# Side-chain requirements of a minibinder against dephospho-CoA kinase

A methionine on a surface helix marked the site studied here on dephospho-CoA kinase from a Bacteroidales bacterium. Around it lay a phenylalanine and two histidines of the same helix, and the leucines and isoleucines of neighbouring strands. The binder was a helical miniprotein of 66 residues.

Target sequence: MVRIALTGGIGTGKTHLSKHFVEMGIPVFYADEEAKKLYSEPEVIRFFSSTFGDVVISDGKIDFKKLSSLIFSDENARIRVNQYIHPLLFERFYQWEEKQKCNIIMMESAIVFEAGLEHHFDKIIVVDSSMEVRLERIRKKYPHWSDEEIQKRIATQLPQEEKCMRADLILKN

Starting binder sequence: GIDYANPTIDDFFRLFGQLFPLIEAGDDEGADRKERELRRIFAPDPDLSLLFSILHRIVRKQYAQQ

Structure prediction before any mutation:
């Protein structure tokens, strides 16, 4: 089995490119969507409640805004969350892999380098776009975000230049 | 065919799709000509050239199994 990561920062158009790979018959695991499903599981909710308290819980569910704020501002919290979530996510990824008939599979994830996930993959494809194109796409997708909020979101990710230096392939989008 | 000096990634997938009817029809000579044409178009871009080689191998293996 050949495992490919498709990654890139916000606004580079990873999801658009993933559709092309799916059309070619390459199965794609959408890591961000699958992680959201993990956060809805009772065991996972109990972990966050017992570890961080009800500050990240609203109406018995994980509050993603509060969780995002916590892990952005507290490095120890971010490490603890990643150490818990990543094994669960990859357990689902490898279980999903076992069902695939193609000998090449792909994970789409924005955080491959940020989360140190490189060692899971044989090849890493970075989707890249100019900052101008990225900002235009982000403004269209999130019309309620200010330019300041957009820049804040970009700043939480590794620079695209660093991702491109580490990539096996760079796809300009 | 069309001579793309600087194909975009969308151009790449559209051009790559021209191989499918040739391979599906069993037109080996036509598929070989199209492959050579596409490799020439993508040759200036090492990333697109590598992507082509990867995807072409997948498609050839998939149709050989059918």

All structures and binding outcomes described here came from prediction rather than measurement.

In the starting model, the binder's first helix lay along the target helix carrying that methionine, Met24. Its third helix reached from the same helix to the target's Ile104 and the Leu169–Leu171 strand. Every mutation was made in the binder, and each variant was compared with the parent sequence, meaning the best design up to that point.

## 1. F13M

Phe13, in the binder's first helix, rested against the target's His20, Phe21 and Met24. Replacing it with methionine was predicted to destabilize the complex. The binder adopted a different pose, with Met13 against the target's Lys123. A flexible chain may have located the helix less well than the flat ring did, and the starting sequence was kept.

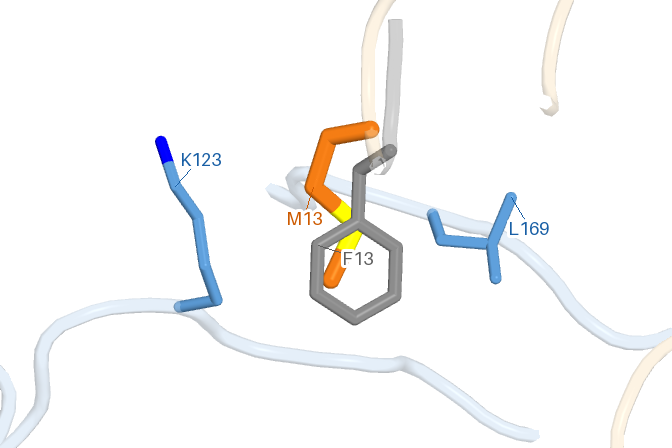
F13M near target Lys123 and Leu169, with the old binder laid onto the new pose, the old side chain in gray, the new one in orange and target residues in blue. These views use one predicted model apiece and draw its polar contacts as dashes; the discussion ignores those that don't recur across predictions.

## 2. F20I/D47N

The binder's Phe20 touched target Met24, while Asp47, in the third helix, lay against target Ile170 and hydrogen-bonded to its backbone. Computed binding was essentially unchanged by the two mutations, and the parent sequence stayed. Ile20 only grazed Met24, whereas Asn47 kept both interactions with Ile170. Unless the effects cancelled, neither the ring nor the negative charge was essential.

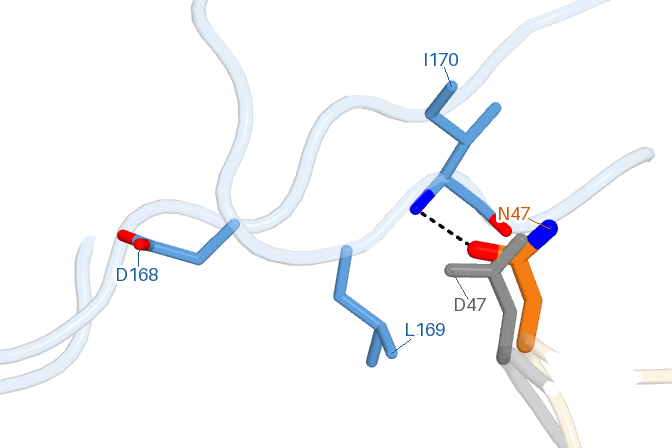
D47N beside target Asp168, Leu169 and Ile170.

## 3. G17R/L50E

Gly17, in the first helix, had no lasting contact with the target, and Leu50, in the third, leaned on target Leu169. With arginine and glutamate in their places, predicted affinity rose, and this variant became the parent sequence. Arg17 formed a salt bridge with the target's Glu23. Glu50 formed another with Lys123 while still touching Leu169. Pairing charges around the hydrophobic patch probably helped, although the gain could not be assigned to either mutation alone.

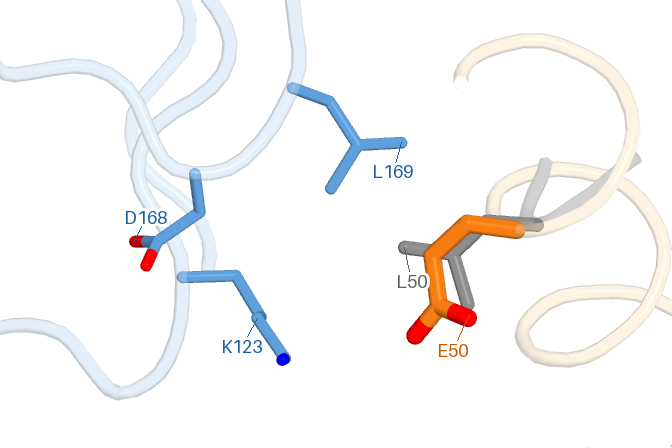
L50E with target Lys123, Asp168 and Leu169.

## 4. F13Y

This mutation added a hydroxyl to the binder ring that contacted target His20, Phe21 and Met24. The variant was expected to be a much weaker binder and was set aside. Tyr13 still met His20 and Met24 and gained a hydrogen bond to target Glu23, but it lost Phe21. Accommodating the polar tip may have drawn the ring out of its hydrophobic seat, a cost that the new bond did not repay.

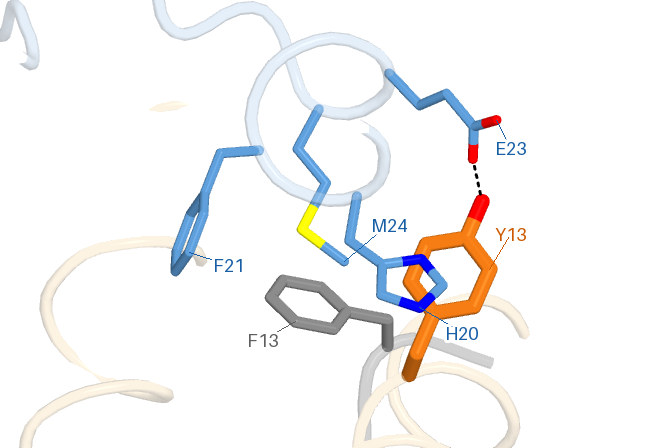
F13Y among target His20, Phe21, Glu23 and Met24.

## 5. D47I

The binder's Asp47, hydrogen-bonded to the backbone of target Ile170, was changed to isoleucine. Computed binding fell steeply, and the mutation was dropped. No reliable pose emerged, so the new contacts could not be described. Isoleucine has no side-chain donor or acceptor, which suggested that this strand needed a polar partner.

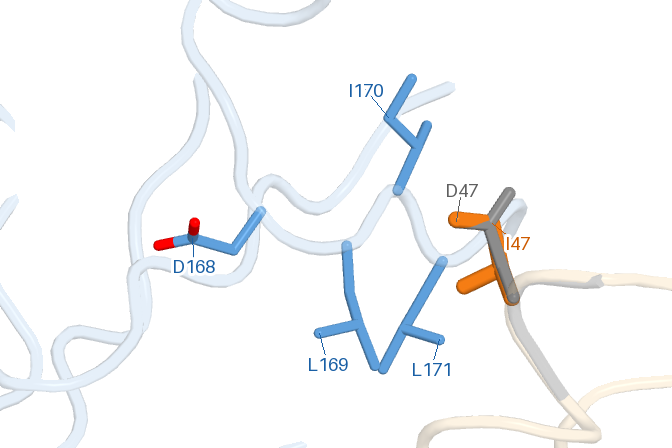
D47I by target Asp168 through Leu171, with the variant laid onto the earlier design's pose.

## 6. I54T

Ile54, in the binder's third helix, nestled against target Leu169. Threonine here was predicted to destabilize the complex severely, so isoleucine was retained. Thr54 made no persistent contact with the target. It branches like isoleucine but is shorter and more polar, and it probably left the leucine poorly covered.

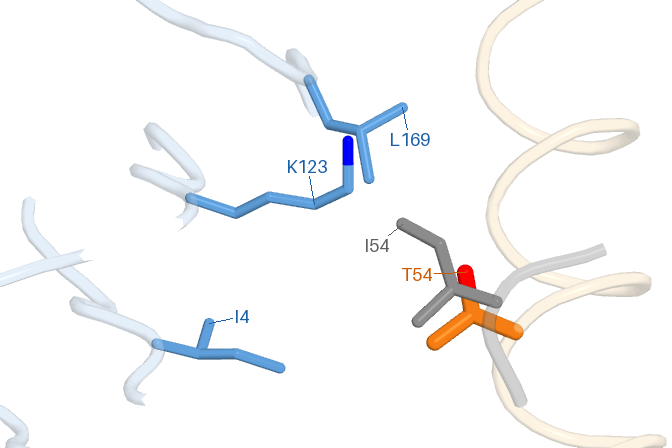
I54T with target Ile4, Lys123 and Leu169.

## 7. F13M

Methionine again replaced the Phe13 that sat on target His20, Phe21 and Met24, this time in the parent sequence carrying G17R/L50E. Predicted affinity fell, and the variant was discarded. Met13 reached the same target residues, although the binder's Ile9 lost touch with target Asn173. Reaching the same neighbours was apparently not enough, perhaps because methionine offers a narrower, more mobile surface than a phenyl ring.

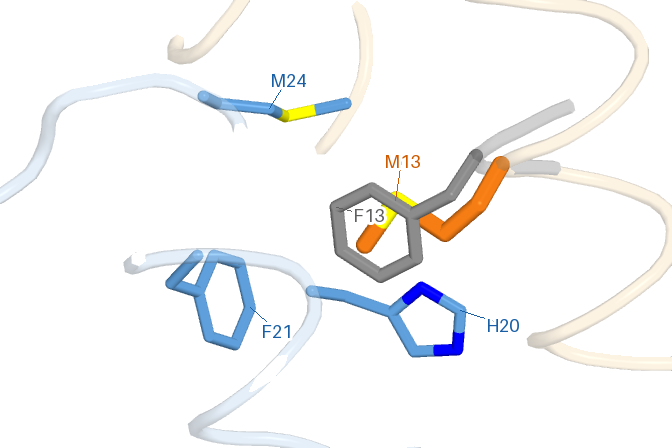
F13M against target His20, Phe21 and Met24.

## 8. I9P/F13M

The same methionine substitution was combined with proline at binder position 9, where isoleucine had contacted target Leu17, Leu171 and Asn173. Computed binding went down sharply, and neither mutation was kept. Pro9 touched Leu17, Leu171 and Lys172, Met13 no longer reached Met24, and the binder's Leu51 lost target Phe21. The drop exceeded that for F13M alone, so proline probably added to the damage, possibly by constraining the start of the helix.

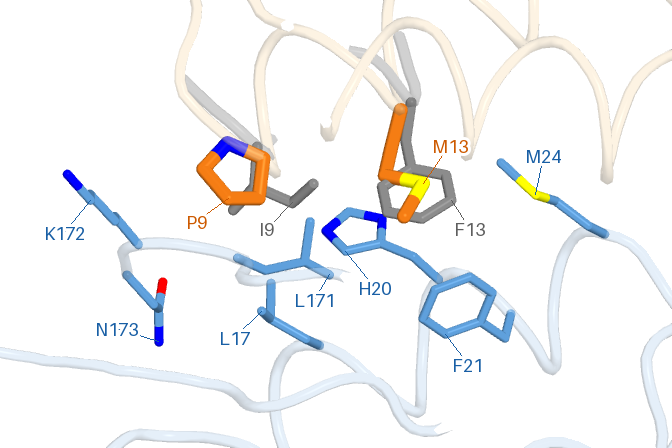
I9P/F13M with target Leu17, His20, Phe21, Met24 and Leu171 through Asn173.

## 9. I9F/D47I

Phenylalanine replaced the binder's Ile9, next to target Leu17, Leu171 and Asn173, and isoleucine replaced Asp47, the partner of the Ile170 backbone. A far weaker binder was expected, leaving the parent sequence in place. The model moved to another pose, with Phe9 on target Val2, Asp122 and Lys123, and Ile47 on Asn103 and Ile104. Because D47I alone had already been very costly, little could be concluded about Phe9.

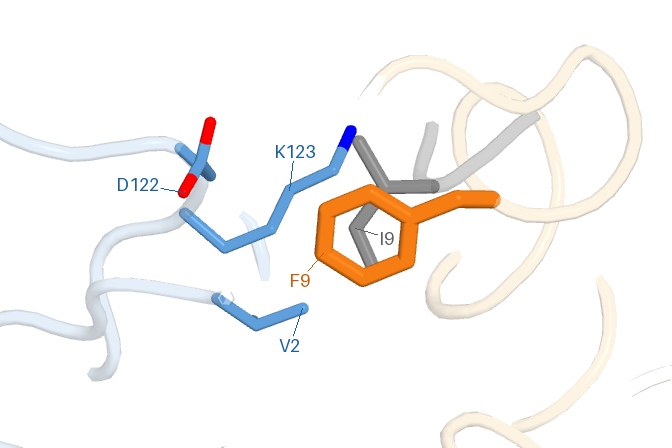
I9F near target Val2, Asp122 and Lys123, with the old binder laid onto the new pose.

## 10. D47N

Asparagine was now tested alone in place of the binder's Asp47, which bonded to the backbone of target Ile170. Predicted affinity held steady, and aspartate remained. Asn47 preserved both the hydrogen bond and the close fit against Ile170. Set beside D47I, this implied that hydrogen bonding mattered here more than charge.

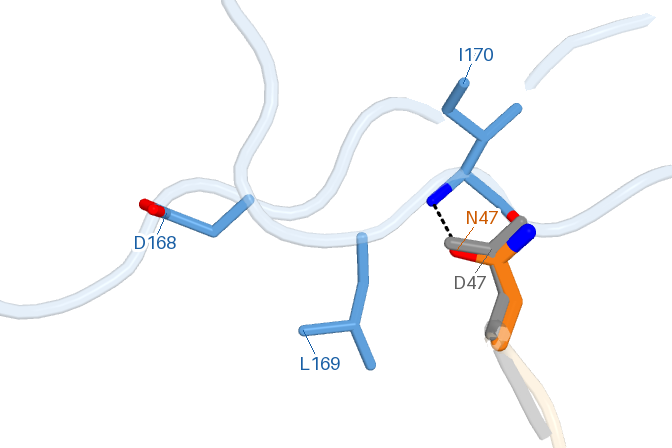
D47N alongside target Asp168, Leu169 and Ile170.

## 11. D10T/F13Y

In the first helix, Asp10 hydrogen-bonded to the target's His16 and His20, and Phe13 covered His20, Phe21 and Met24. Threonine and tyrosine at these positions were predicted to destabilize the complex greatly and were not adopted. The binder could not be placed with confidence. F13Y had caused a large loss by itself, so the share of D10T was unknown.

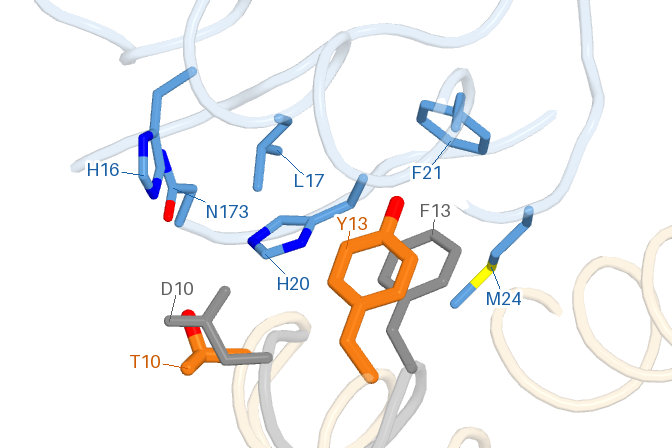
D10T/F13Y with target His16, Leu17, His20, Phe21, Met24 and Asn173.

## 12. D10S/Q62V

Serine replaced the binder's Asp10, the partner of target His16 and His20, and valine replaced Gln62, which only brushed target Cys102 from the third helix. Computed binding dropped a long way, and the variant was rejected. Neither new residue held a stable contact with the target. Losing the histidine bonds seemed the likelier cause, since serine is short and uncharged, but the mutations were not tested separately.

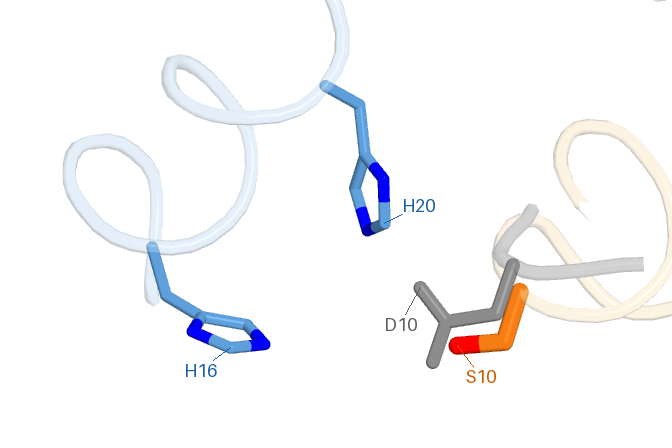
D10S opposite target His16 and His20.

## 13. I54E

Glutamate was introduced where the binder's Ile54 met target Leu169. Predicted affinity fell, though less than with threonine, and the parent sequence stood. Glu54 still touched Leu169, but other contacts shifted. The binder's Asp47 left Ile170 for a salt bridge with target Lys172, Ile9 lost Leu171, and Arg17 settled against Glu23. The longer chain may have partly replaced isoleucine's hydrocarbon surface while its charge disturbed the fit along the strand.

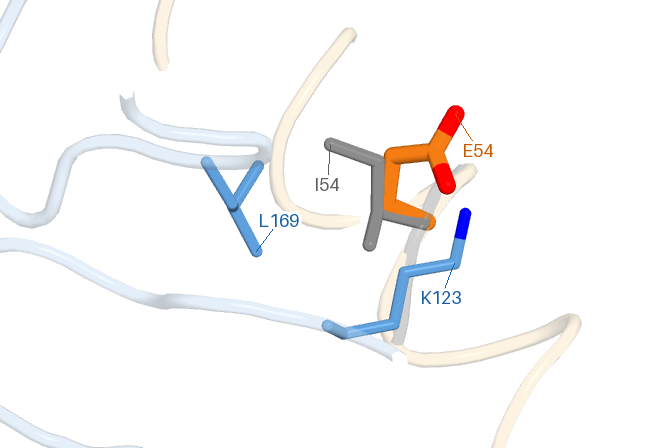
I54E beside target Lys123 and Leu169, with the old binder laid onto the new pose.

## 14. I9V

The binder's Ile9, in contact with target Leu17, Leu171 and Asn173, was shortened by one carbon. This made no appreciable difference to computed binding, and it was not carried forward. Val9 gave up Asn173 but kept both leucines, suggesting that they were the more important partners.

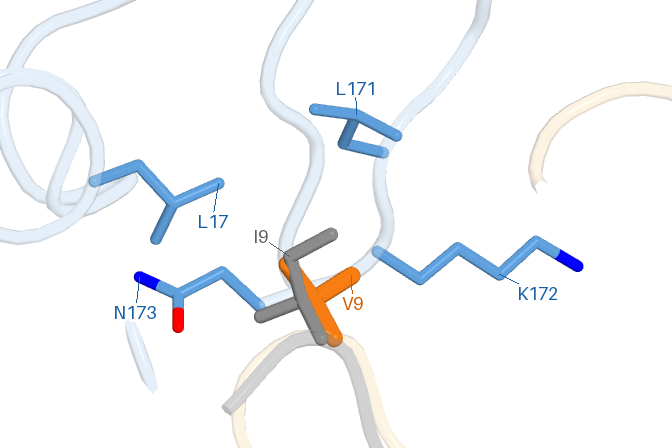
I9V with target Leu17, Leu171, Lys172 and Asn173.

## 15. K61R

Lys61, in the binder's third helix, made only glancing contact with target Asn103. The arginine variant was expected to bind about as well, and lysine stayed. Arg61 was equally marginal to the interface, as might be anticipated for an exchange of long, positive side chains at its rim.

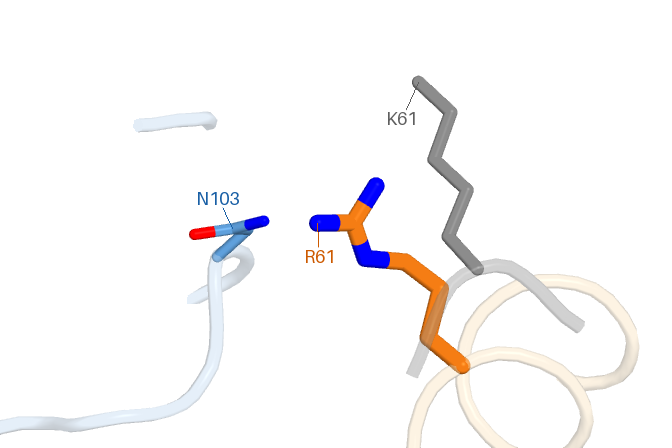
K61R near target Asn103.

## 16. I9V/D47H

Valine again replaced the binder's Ile9 beside target Leu17, Leu171 and Asn173, while histidine replaced Asp47 at target Ile170. The predicted stability of the complex was much the same, so the parent sequence was unchanged. Val9 retained the leucines, and His47 both lay against Ile170 and bonded to its backbone. Even a ring could apparently serve at position 47 if it supplied that hydrogen bond.

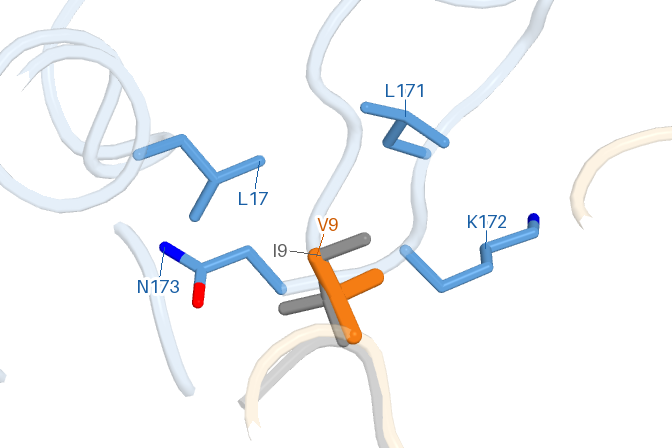
I9V beside target Leu17, Leu171, Lys172 and Asn173.

## 17. I58H

In the parent sequence, Ile58 of the third helix rested on target Ile104. Histidine at this position was predicted to stabilize the complex, and the mutation was kept. His58 contacted both Ile26 and Ile104 of the target and hydrogen-bonded to the backbone of Met24, although the binder's Leu55 lost its contact with that methionine. The imidazole probably suited this spot because it could cover hydrophobic side chains while satisfying a backbone group at the end of the target helix.

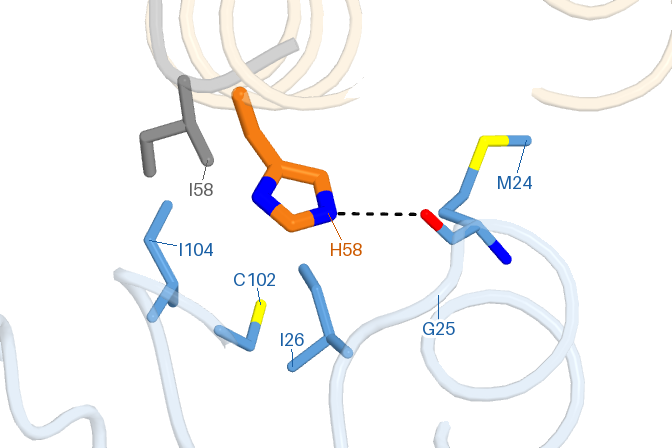
I58H among target Met24, Gly25, Ile26, Cys102 and Ile104.

## The final design and the preferences of the site

The best design carried G17R/L50E/I58H. Its interface was modelled with confidence, and it was expected to be a much stronger binder than the starting sequence.

Final binder sequence: GIDYANPTIDDFFRLFRQLFPLIEAGDDEGADRKERELRRIFAPDPDLSELFSILHRHVRKQYAQQ

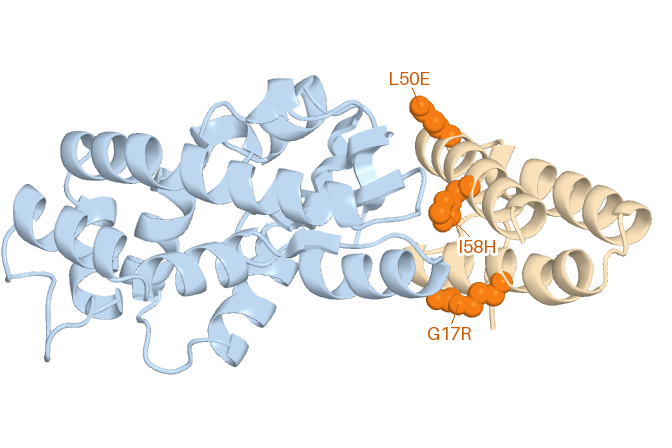
The final complex, with the target in pale blue, the binder in pale orange and the side chains that differ from the start as orange spheres.

The predictions favored a hydrophobic centre, with the binder's Phe13 seated on target His20, Phe21 and Met24, and isoleucine or valine at position 9 against Leu17 and Leu171. They also favored isoleucine at position 54, which met target Leu169 in the earlier parent sequence and Lys123 in the final model. The binder's Phe16 and Phe20 covered Met24, and Leu51 and Leu55 covered Phe21, although of these only Phe20 was varied.

Around that centre, the models favored polar side chains with specific partners. Aspartate, asparagine or histidine served at binder position 47 for the Ile170 backbone, and histidine at 58 for the Met24 backbone. Arg17 and Glu50 were favored as a pair, facing target Glu23 and Lys123. Asp10 appeared worth keeping opposite His16 and His20, though it was never changed alone.

The predictions argued against methionine or tyrosine at binder position 13, threonine or glutamate at 54, isoleucine at 47 and, less certainly, proline at 9. Overall, they favored new polar interactions where these left the hydrophobic centre largely intact.